# Fitting an antibody to a charged helical surface of a DUF2732 protein

When acidic side chains sit beside exposed hydrophobic ones, a binder must cover the greasy surface without stripping water from charges it cannot pair. That is the problem posed by this helical site on a DUF2732 domain-containing protein from Photobacterium.

Target sequence: MSSVNKSFNQADGLRSLMKRHECKENVKTHQSMIRLAIVTGQYHEVDPLMDLLEQAQLELESTYFQ

Starting antibody Fv: VH: QVQLQESGPGLVKPSETLSLTCTVSGGSIDISKQEWGWIRQPPGKGLEWIGSIRGGESTNYNPSLKSRVTISVDTSKNQFSLKMNSMTAADTAVYYCARITRFADIFDDDKLQYVFRYWGQGTLVTVSS VL: QSALTQPPSVSGAPGQRVAISCTGSSANIGGGGGVHWYQQLPRTAPKLLIYGASIRRSGVPDRFSGSQSGTSASLVITGLQPEDEADYFCQSYDSSTGEYVFGTGTKVTVL

A model of the two together, with the target as the first chain:
Amino acid sequence: MSSVNKSFNQADGLRSLMKRHECKENVKTHQSMIRLAIVTGQYHEVDPLMDLLEQAQLELESTYFQ
Amino acid sequence: QVQLQESGPGLVKPSETLSLTCTVSGGSIDISKQEWGWIRQPPGKGLEWIGSIRGGESTNYNPSLKSRVTISVDTSKNQFSLKMNSMTAADTAVYYCARITRFADIFDDDKLQYVFRYWGQGTLVTVSS
Amino acid sequence: QSALTQPPSVSGAPGQRVAISCTGSSANIGGGGGVHWYQQLPRTAPKLLIYGASIRRSGVPDRFSGSQSGTSASLVITGLQPEDEADYFCQSYDSSTGEYVFGTGTKVTVL
């Protein structure tokens, strides 16, 4: 493999890991928002937040297949 | 608002192939990596997951049915389909299509959970000899 | 392959409390597959009632509650109403086999 290809692949690898970290944090954020909605009795918020949590999960998964 | 509707014949002869289609509206089956599934329920009995497809390409089948089940997607029609070969009287059931939602457990972020969040109305398939 | 075990039926008078057990294993409920509950009214499709063991869907009355302990779960209906007469199914996931597993179902009868 040429040194140019190695450098390009390394930069892409770091970018992917940074994106993955952001996606992991986003999942945790939505989990916390759902827990807060439950504790405060705001059950009407839970379904919309679950939609966002699903989307966050799908975005996280995409960082493993790029 | 995602909605699902099953279509196909209500009567199938023994040994023949069942072919059902689920039409999705209010959302796209497309490469979003969402999971779409088929479930059946014999009259008066419980629910049995048949199989599912993710992103139009990755299939997962109930091992007890795997040898005779095929699930596929037609993105141009926003539909996914079930084929089940070699039907017998034991396969008489109401057949449902569904969207399967996956999410990280809100109390344990390392674990995924999976729910059947949207269901079609169901279609009765009778296998008559 | 294995279904989650539920009692075949439970009954109660209006206003009473009924509980539905769901017994799984370390491969599903106890293995992080969680437990979710569906209500199936006569001649209708199942409808997601509770997910993540205890999270009610929007529009589900607060007389419905769920819990999980170890490899088992429970759905409780307090203040039982005639419209609660239905079949109830629990559901989990077995991560070792990739299978979705439903409970055997419980018919709730309102006396």
């Amino acid at each position: 493999m040429s040194s140019v290809n190695k450098s390009f692949n390394q930069a892409d690898g770091l970018r992917s890991l940074m994106k993955r970290h952001e996606c992991k944090e986003n999942v945790k954020t939505h989990q916390s928002m759902i827990r807060l909605a439950i504790v405060t009795g705001q059950y009407h918020e839970v379904d919309p937040l679950m939609d966002l949590l699903e989307q966050a999960q799908l975005e996280l998964e995409s960082t493993y297949f790029q | 608002q995602v909605q699902l509707q099953e279509s196909g014949p209500g009567l199938v002869k023994p040994s023949e192939t069942l072919s059902l289609t689920c039409t999705v509206s209010g959302g796209s089956i497309d490469i979003s990596k969402q999971e779409w599934g088929w479930i059946r329920q014999p009259p008066g009995k419980g629910l049995e997951w048949i199989g599912s497809i993710r992103g139009g390409e990755s299939t997962n089948y109930n091992p007890s049915l795997k040898s005779r089940v095929t699930i596929s997607v037609d993105t141009s029609k926003n539909q996914f389909s079930l084929k089940m070969n070699s039907m017998t009287a034991a396969d008489t059931a109401v057949y449902y299509c569904a969207r399967i939602t996956r999410f990280a457990d809100i109390f344990d972020d390392d674990k995924l959970q999976y729910v059947f969040r949207y269901w079609g109305q169901g279609t009765l398939v009778t296998v008559s000899s | 392959q294995s279904a989650l075990t539920q009692p075949p039926s439970v009954s109660g008078a209006p206003g009473q409390r009924v509980a539905i057990s769901c017994t799984g294993s370390s491969a599903n409920i106890g293995g992080g597959g969680g437990v979710h509950w569906y209500q199936q009214l006569p001649r209708t499709a199942p409808k997601l009632l509770i997910y993540g063991a205890s999270i009610r869907r929007s529009g589900v009355p607060d007389r419905f509650s769920g819990s999980q302990s170890g490899t088992s779960a429970s759905l409780v209906i307090t203040g039982l109403q005639p419209e609660d007469e239905a079949d109830y199914f629990c559901q989990s996931y077995d991560s070792s086999t990739g299978e979705y597993v439903f409970g055997t179902g419980t018919k709730v009868t309102v006396l």

Numbering is sequential along each chain. Antibody residues are marked heavy or light, and all others are the target's.

At the start, CDR-H3 lay across Ile34, Met50 and Leu53, while antibody arginines paired with Asp47, Asp51, Glu54 and Glu61. All structures and binding changes here were computed, not measured.

## 1. Heavy Leu112 to Gln

Swapping heavy Leu112 to Gln was predicted to impair binding. The CDR-H3 leucine had rested against Gln57, whereas the more polar glutamine found no steady partner. Other loop contacts rearranged, with heavy Phe103 losing Leu53. The starting design remained the current lead.

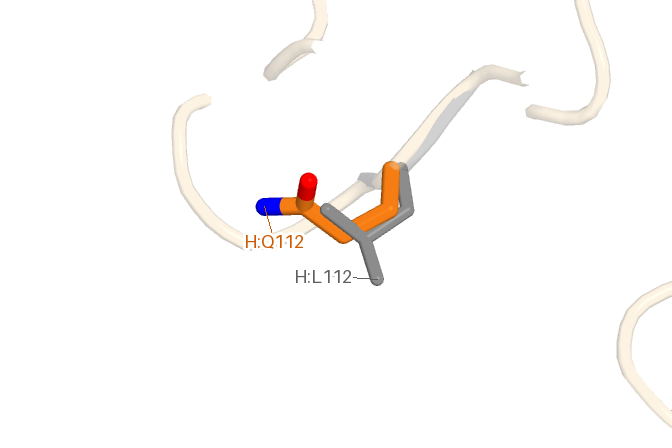
Heavy Leu112 to Gln, with the old binder laid onto the new pose: old side chain gray, new orange, and target residues, blue elsewhere, too distant to draw. Dashes in these pictures mark polar contacts in a single prediction; the text follows the consensus of the predictions, so the two can differ.

## 2. Heavy Gln34 to Leu

Changing heavy Gln34 to Leu left predicted affinity about the same. Either side chain at this CDR-H1 position only grazed Glu54 and Leu58, so the added hydrophobicity probably had little to act on. The swap was not kept.

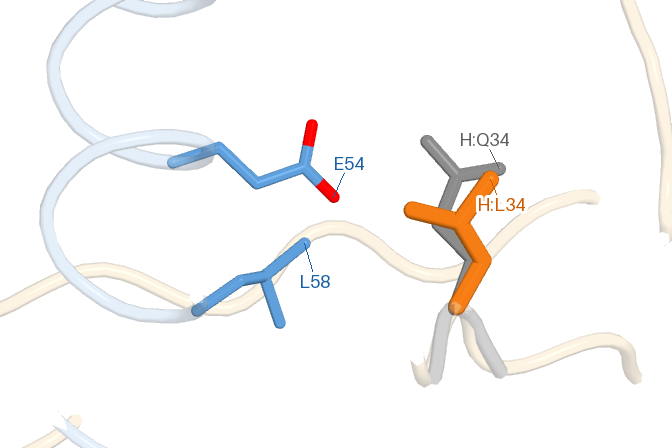
Heavy Gln34 to Leu, with target Glu54 and Leu58.

## 3. Light Arg56 to Pro and light Arg57 to Phe

With light Arg56 to Pro and light Arg57 to Phe in CDR-L2, the modelled interaction got weaker. Proline settled against Tyr43 and phenylalanine against Asp47, but the salt bridge from light Arg57 to Asp47 was gone. An aromatic ring is a poor partner for a carboxylate, though proline's backbone constraint may also have contributed. Both were dropped.

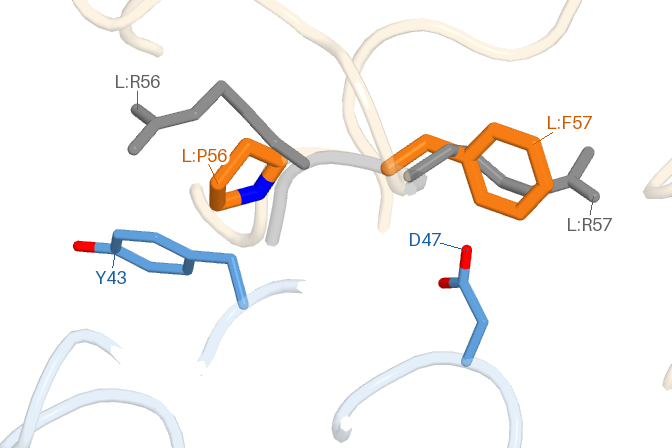
Light Arg56 to Pro and Arg57 to Phe, with target Tyr43 and Asp47.

## 4. Heavy Thr101 to Asp and heavy Leu112 to Phe

Combining heavy Thr101 to Asp with heavy Leu112 to Phe was computed to be strongly unfavorable. The original residues had touched Glu54 and Gln57, respectively, and the variant could not be placed reliably. Repulsion from Glu54 or crowding by the ring are plausible but unresolved causes. Neither swap was kept.

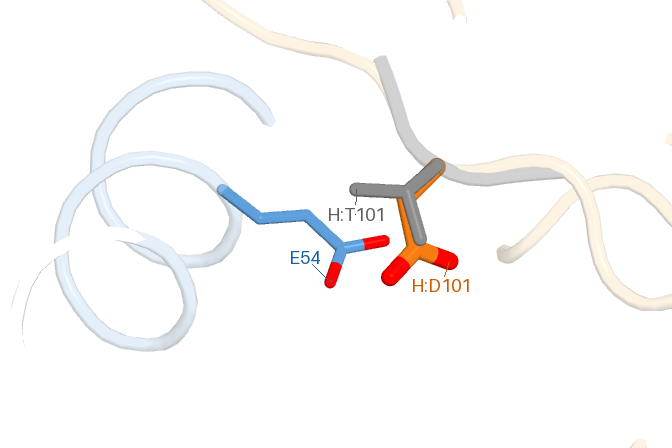
Heavy Thr101 to Asp beside target Glu54, with the variant laid onto the earlier pose.

## 5. Heavy Arg117 to Lys and light Arg56 to Gln

Predicted affinity was higher after heavy Arg117 to Lys and light Arg56 to Gln. Heavy Arg117, in CDR-H3, had engaged Asp51 and the Asp47 backbone; lysine formed salt bridges with both Asp51 and Glu54. The glutamine only brushed Asp47.

Heavy Arg99 and light Arg57 lost their salt bridges, so charge placement may have mattered more than the number of ion pairs. Neither swap was tested alone, and both entered the current lead.

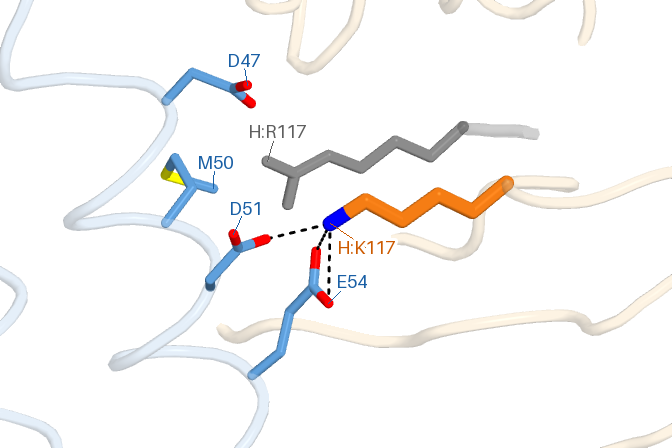
Heavy Arg117 to Lys, with target Asp47, Met50, Asp51 and Glu54.

## 6. Heavy Phe107 to Tyr and heavy Asp108 to Ser

The design carrying heavy Phe107 to Tyr and heavy Asp108 to Ser was expected to be a stronger binder. The contacts did not explain why: either ring lay against Arg35, and the neighboring CDR-H3 residue still hardly reached Gln31. The pair, which added a ring hydroxyl and removed a negative charge, was carried forward.

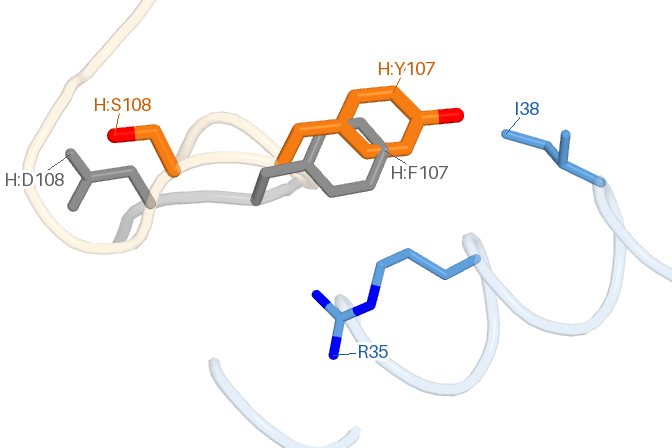
Heavy Phe107 to Tyr and Asp108 to Ser, with target Arg35 and Ile38.

## 7. Heavy Phe103 to Val

Heavy Phe103 to Val made the modelled interaction much weaker. Phenylalanine had spanned Met50 and Leu53, but valine reached only Leu53, and light Tyr51 also lost hold of Asp47. A short, branched side chain was apparently too small for this hydrophobic patch, and phenylalanine stayed.

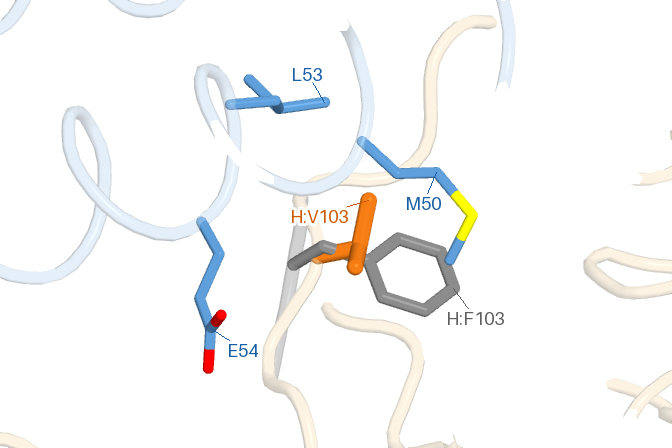
Heavy Phe103 to Val, with target Met50, Leu53 and Glu54.

## 8. Light Ile55 to Leu

Light Ile55 to Leu was computed to be roughly neutral. This CDR-L2 position kept Val46 and exchanged Met50 for Ile38, plausibly an even trade of hydrophobic contacts. The current lead retained isoleucine.

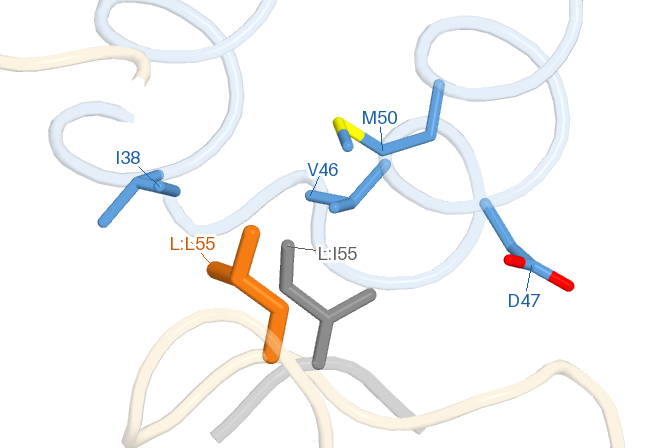
Light Ile55 to Leu, with target Ile38, Val46, Asp47 and Met50.

## 9. Heavy Asp109 to Gln

After heavy Asp109 to Gln, predicted binding was essentially unchanged. The CDR-H3 aspartate had skimmed Gln31, while glutamine leaned on Lys28. That contact may have been too peripheral to matter, and the swap was left out.

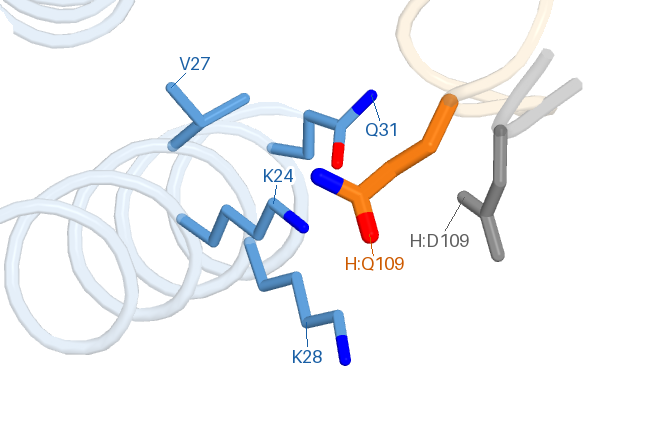
Heavy Asp109 to Gln, with target Lys24, Val27, Lys28 and Gln31.

## 10. Light Tyr51 to Leu

The framework swap light Tyr51 to Leu lowered predicted affinity. Tyrosine had hydrogen-bonded to Asp47 and lain against it and Met50; leucine scarcely reached Met50. Light Ile55 also lost Val46 and Met50, and heavy Lys117 lost its Glu54 salt bridge, so the cost may have come through these neighbors. Leucine was not adopted.

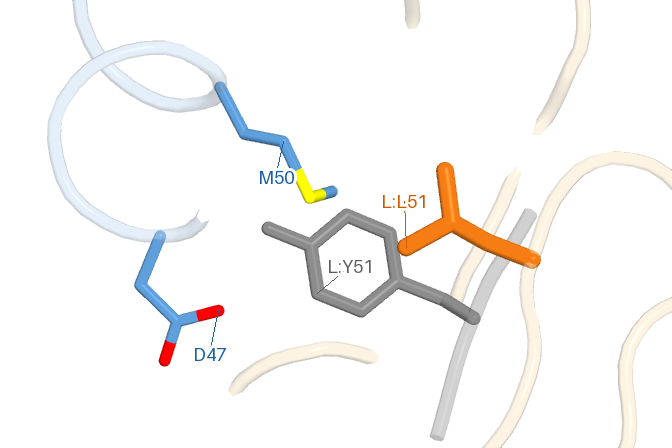
Light Tyr51 to Leu, with target Asp47 and Met50.

## 11. Heavy Phe103 to Leu and heavy Ile106 to Glu

Together, heavy Phe103 to Leu and heavy Ile106 to Glu were predicted to impair binding severely. The antibody took a different pose, with leucine on Phe65 and glutamate against Leu17, paired with Arg20. The original residues had covered Met50, Leu53 and Ile34, so shrinking one and charging the other probably spoiled the hydrophobic fit. Both were discarded.

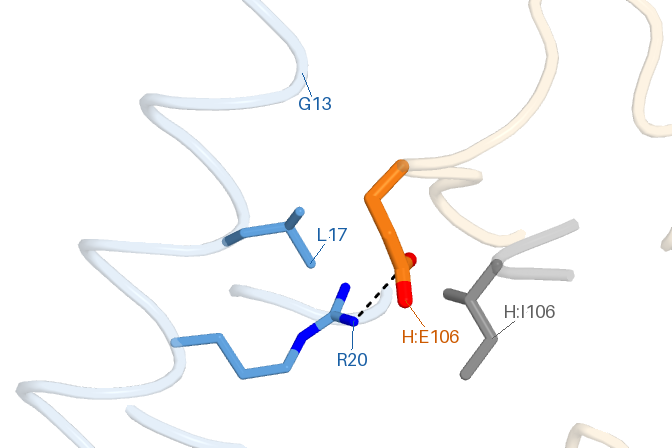
Heavy Ile106 to Glu, with target Gly13, Leu17 and Arg20 and the old binder laid onto the new pose.

## 12. Heavy Ile106 to Phe and heavy Leu112 to Phe

Heavy Ile106 to Phe plus heavy Leu112 to Phe gave far lower predicted affinity. Heavy Phe106 reached beyond Ile34 to Ile38, Val46 and Met50, but heavy Phe112 had no stable contact. The pose shifted, separating heavy Phe103 from Leu53 and breaking the salt bridge from heavy Arg102 to Glu61. The added bulk may have displaced the loop, and the current lead stood.

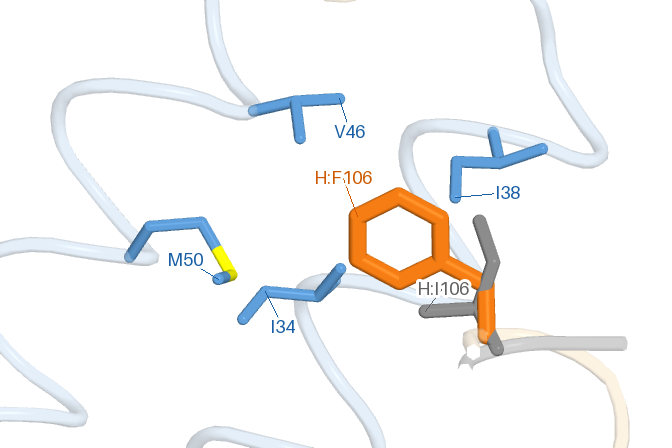
Heavy Ile106 to Phe, with target Ile34, Ile38, Val46 and Met50 and the old binder laid onto the new pose.

## 13. Heavy Ala104 to Ile and light Arg57 to Gln

With heavy Ala104 to Ile and light Arg57 to Gln, the design was expected to be a much weaker binder, and no trustworthy pose emerged. The CDR-H3 alanine had sat just within reach of Val27, Gln31, Leu53 and Gln57, perhaps leaving no room for isoleucine. Removing a positive charge near Asp47 could also have hurt. Neither swap was retained.

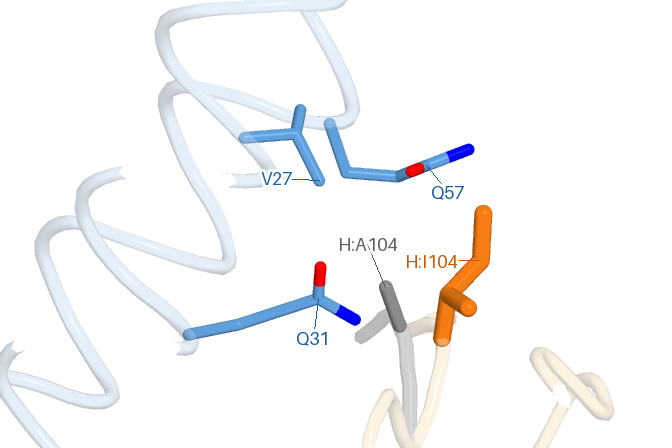
Heavy Ala104 to Ile, with target Val27, Gln31 and Gln57 and the variant laid onto the earlier pose.

## 14. Light Tyr51 to Pro

Light Tyr51 to Pro was predicted to improve binding. Proline gave up tyrosine's contacts with Asp47 and Met50 and made no steady ones itself. Elsewhere, heavy Thr101 gained a hydrogen bond to Glu54 and heavy Ile106 settled against Gln31 and Arg35, although light Ile55 lost Val46.

Leucine had shed much the same tyrosine contacts with the opposite result, suggesting that proline acted indirectly, perhaps by changing how the loops were seated. It joined the current lead.

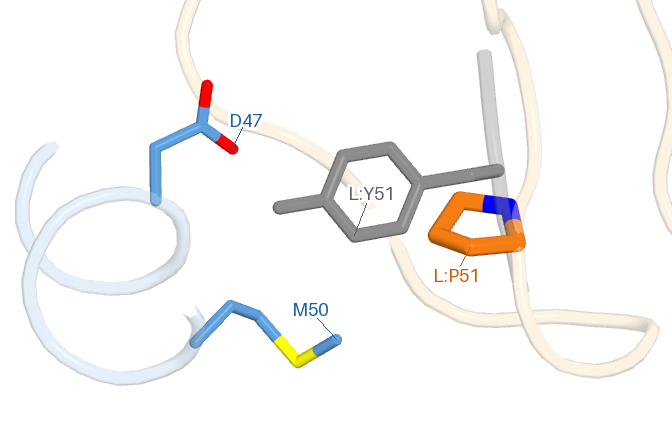
Light Tyr51 to Pro, with target Asp47 and Met50.

## 15. Heavy Phe103 to Ile and light Ser58 to Gly

Pairing heavy Phe103 to Ile with light Ser58 to Gly weakened the modelled interaction. Isoleucine still reached Met50 and Leu53 and also touched Glu54, but heavy Thr101 and heavy Lys117 lost their polar bonds to that glutamate. The CDR-L2 serine had hydrogen-bonded to the backbone of Tyr43, His44 and Asp47; glycine, lacking a hydroxyl, bonded only to Tyr43. Either swap could have been responsible, and neither was kept.

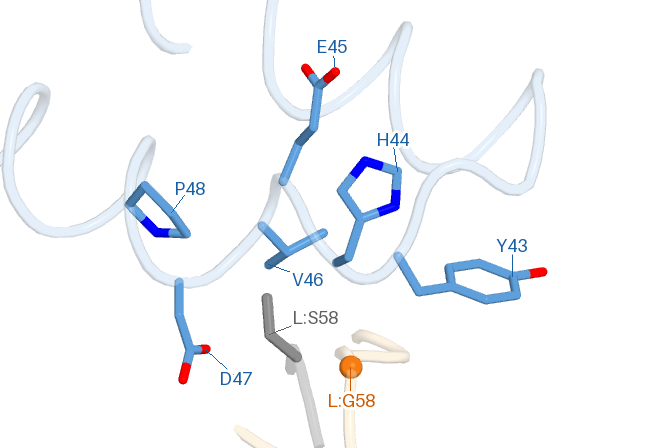
Light Ser58 to Gly, with target residues Tyr43 through Pro48.

## The resulting antibody and what the target wants

Design 14 was the best overall, with far higher predicted affinity than the start. It carried heavy Tyr107, Ser108 and Lys117, together with light Pro51 and Gln56.

Final sequence: VH: QVQLQESGPGLVKPSETLSLTCTVSGGSIDISKQEWGWIRQPPGKGLEWIGSIRGGESTNYNPSLKSRVTISVDTSKNQFSLKMNSMTAADTAVYYCARITRFADIYSDDKLQYVFKYWGQGTLVTVSS VL: QSALTQPPSVSGAPGQRVAISCTGSSANIGGGGGVHWYQQLPRTAPKLLIPGASIQRSGVPDRFSGSQSGTSASLVITGLQPEDEADYFCQSYDSSTGEYVFGTGTKVTVL

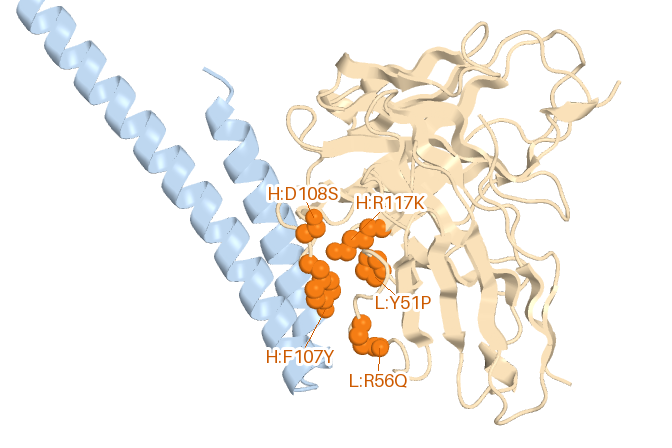
The final complex, with the target pale blue, the binder pale orange and side chains that differ from the start as orange spheres.

The predictions favor a closely fitted hydrophobic CDR-H3: an aromatic ring at heavy 103 over Met50 and Leu53, isoleucine at heavy 106 on Ile34, an aromatic at heavy 107 against Arg35, and leucine at heavy 112 on Gln57.

Around that core, they favor partners for the acids: heavy Lys117 between Asp51 and Glu54, heavy Thr101 at Glu54, heavy Arg102 at Glu61, and light Arg57 and Ser58 at Asp47. Light 55 accepts isoleucine or leucine, while light 51 does best with proline.

They argue against valine at heavy 103, glutamine at heavy 112 and leucine at light 51. Less certainly, because the swaps came in pairs, they also disfavor acids at heavy 101 or 106, extra bulk at heavy 104, 106 or 112, and loss of the charge at light 57 or the hydroxyl at light 58.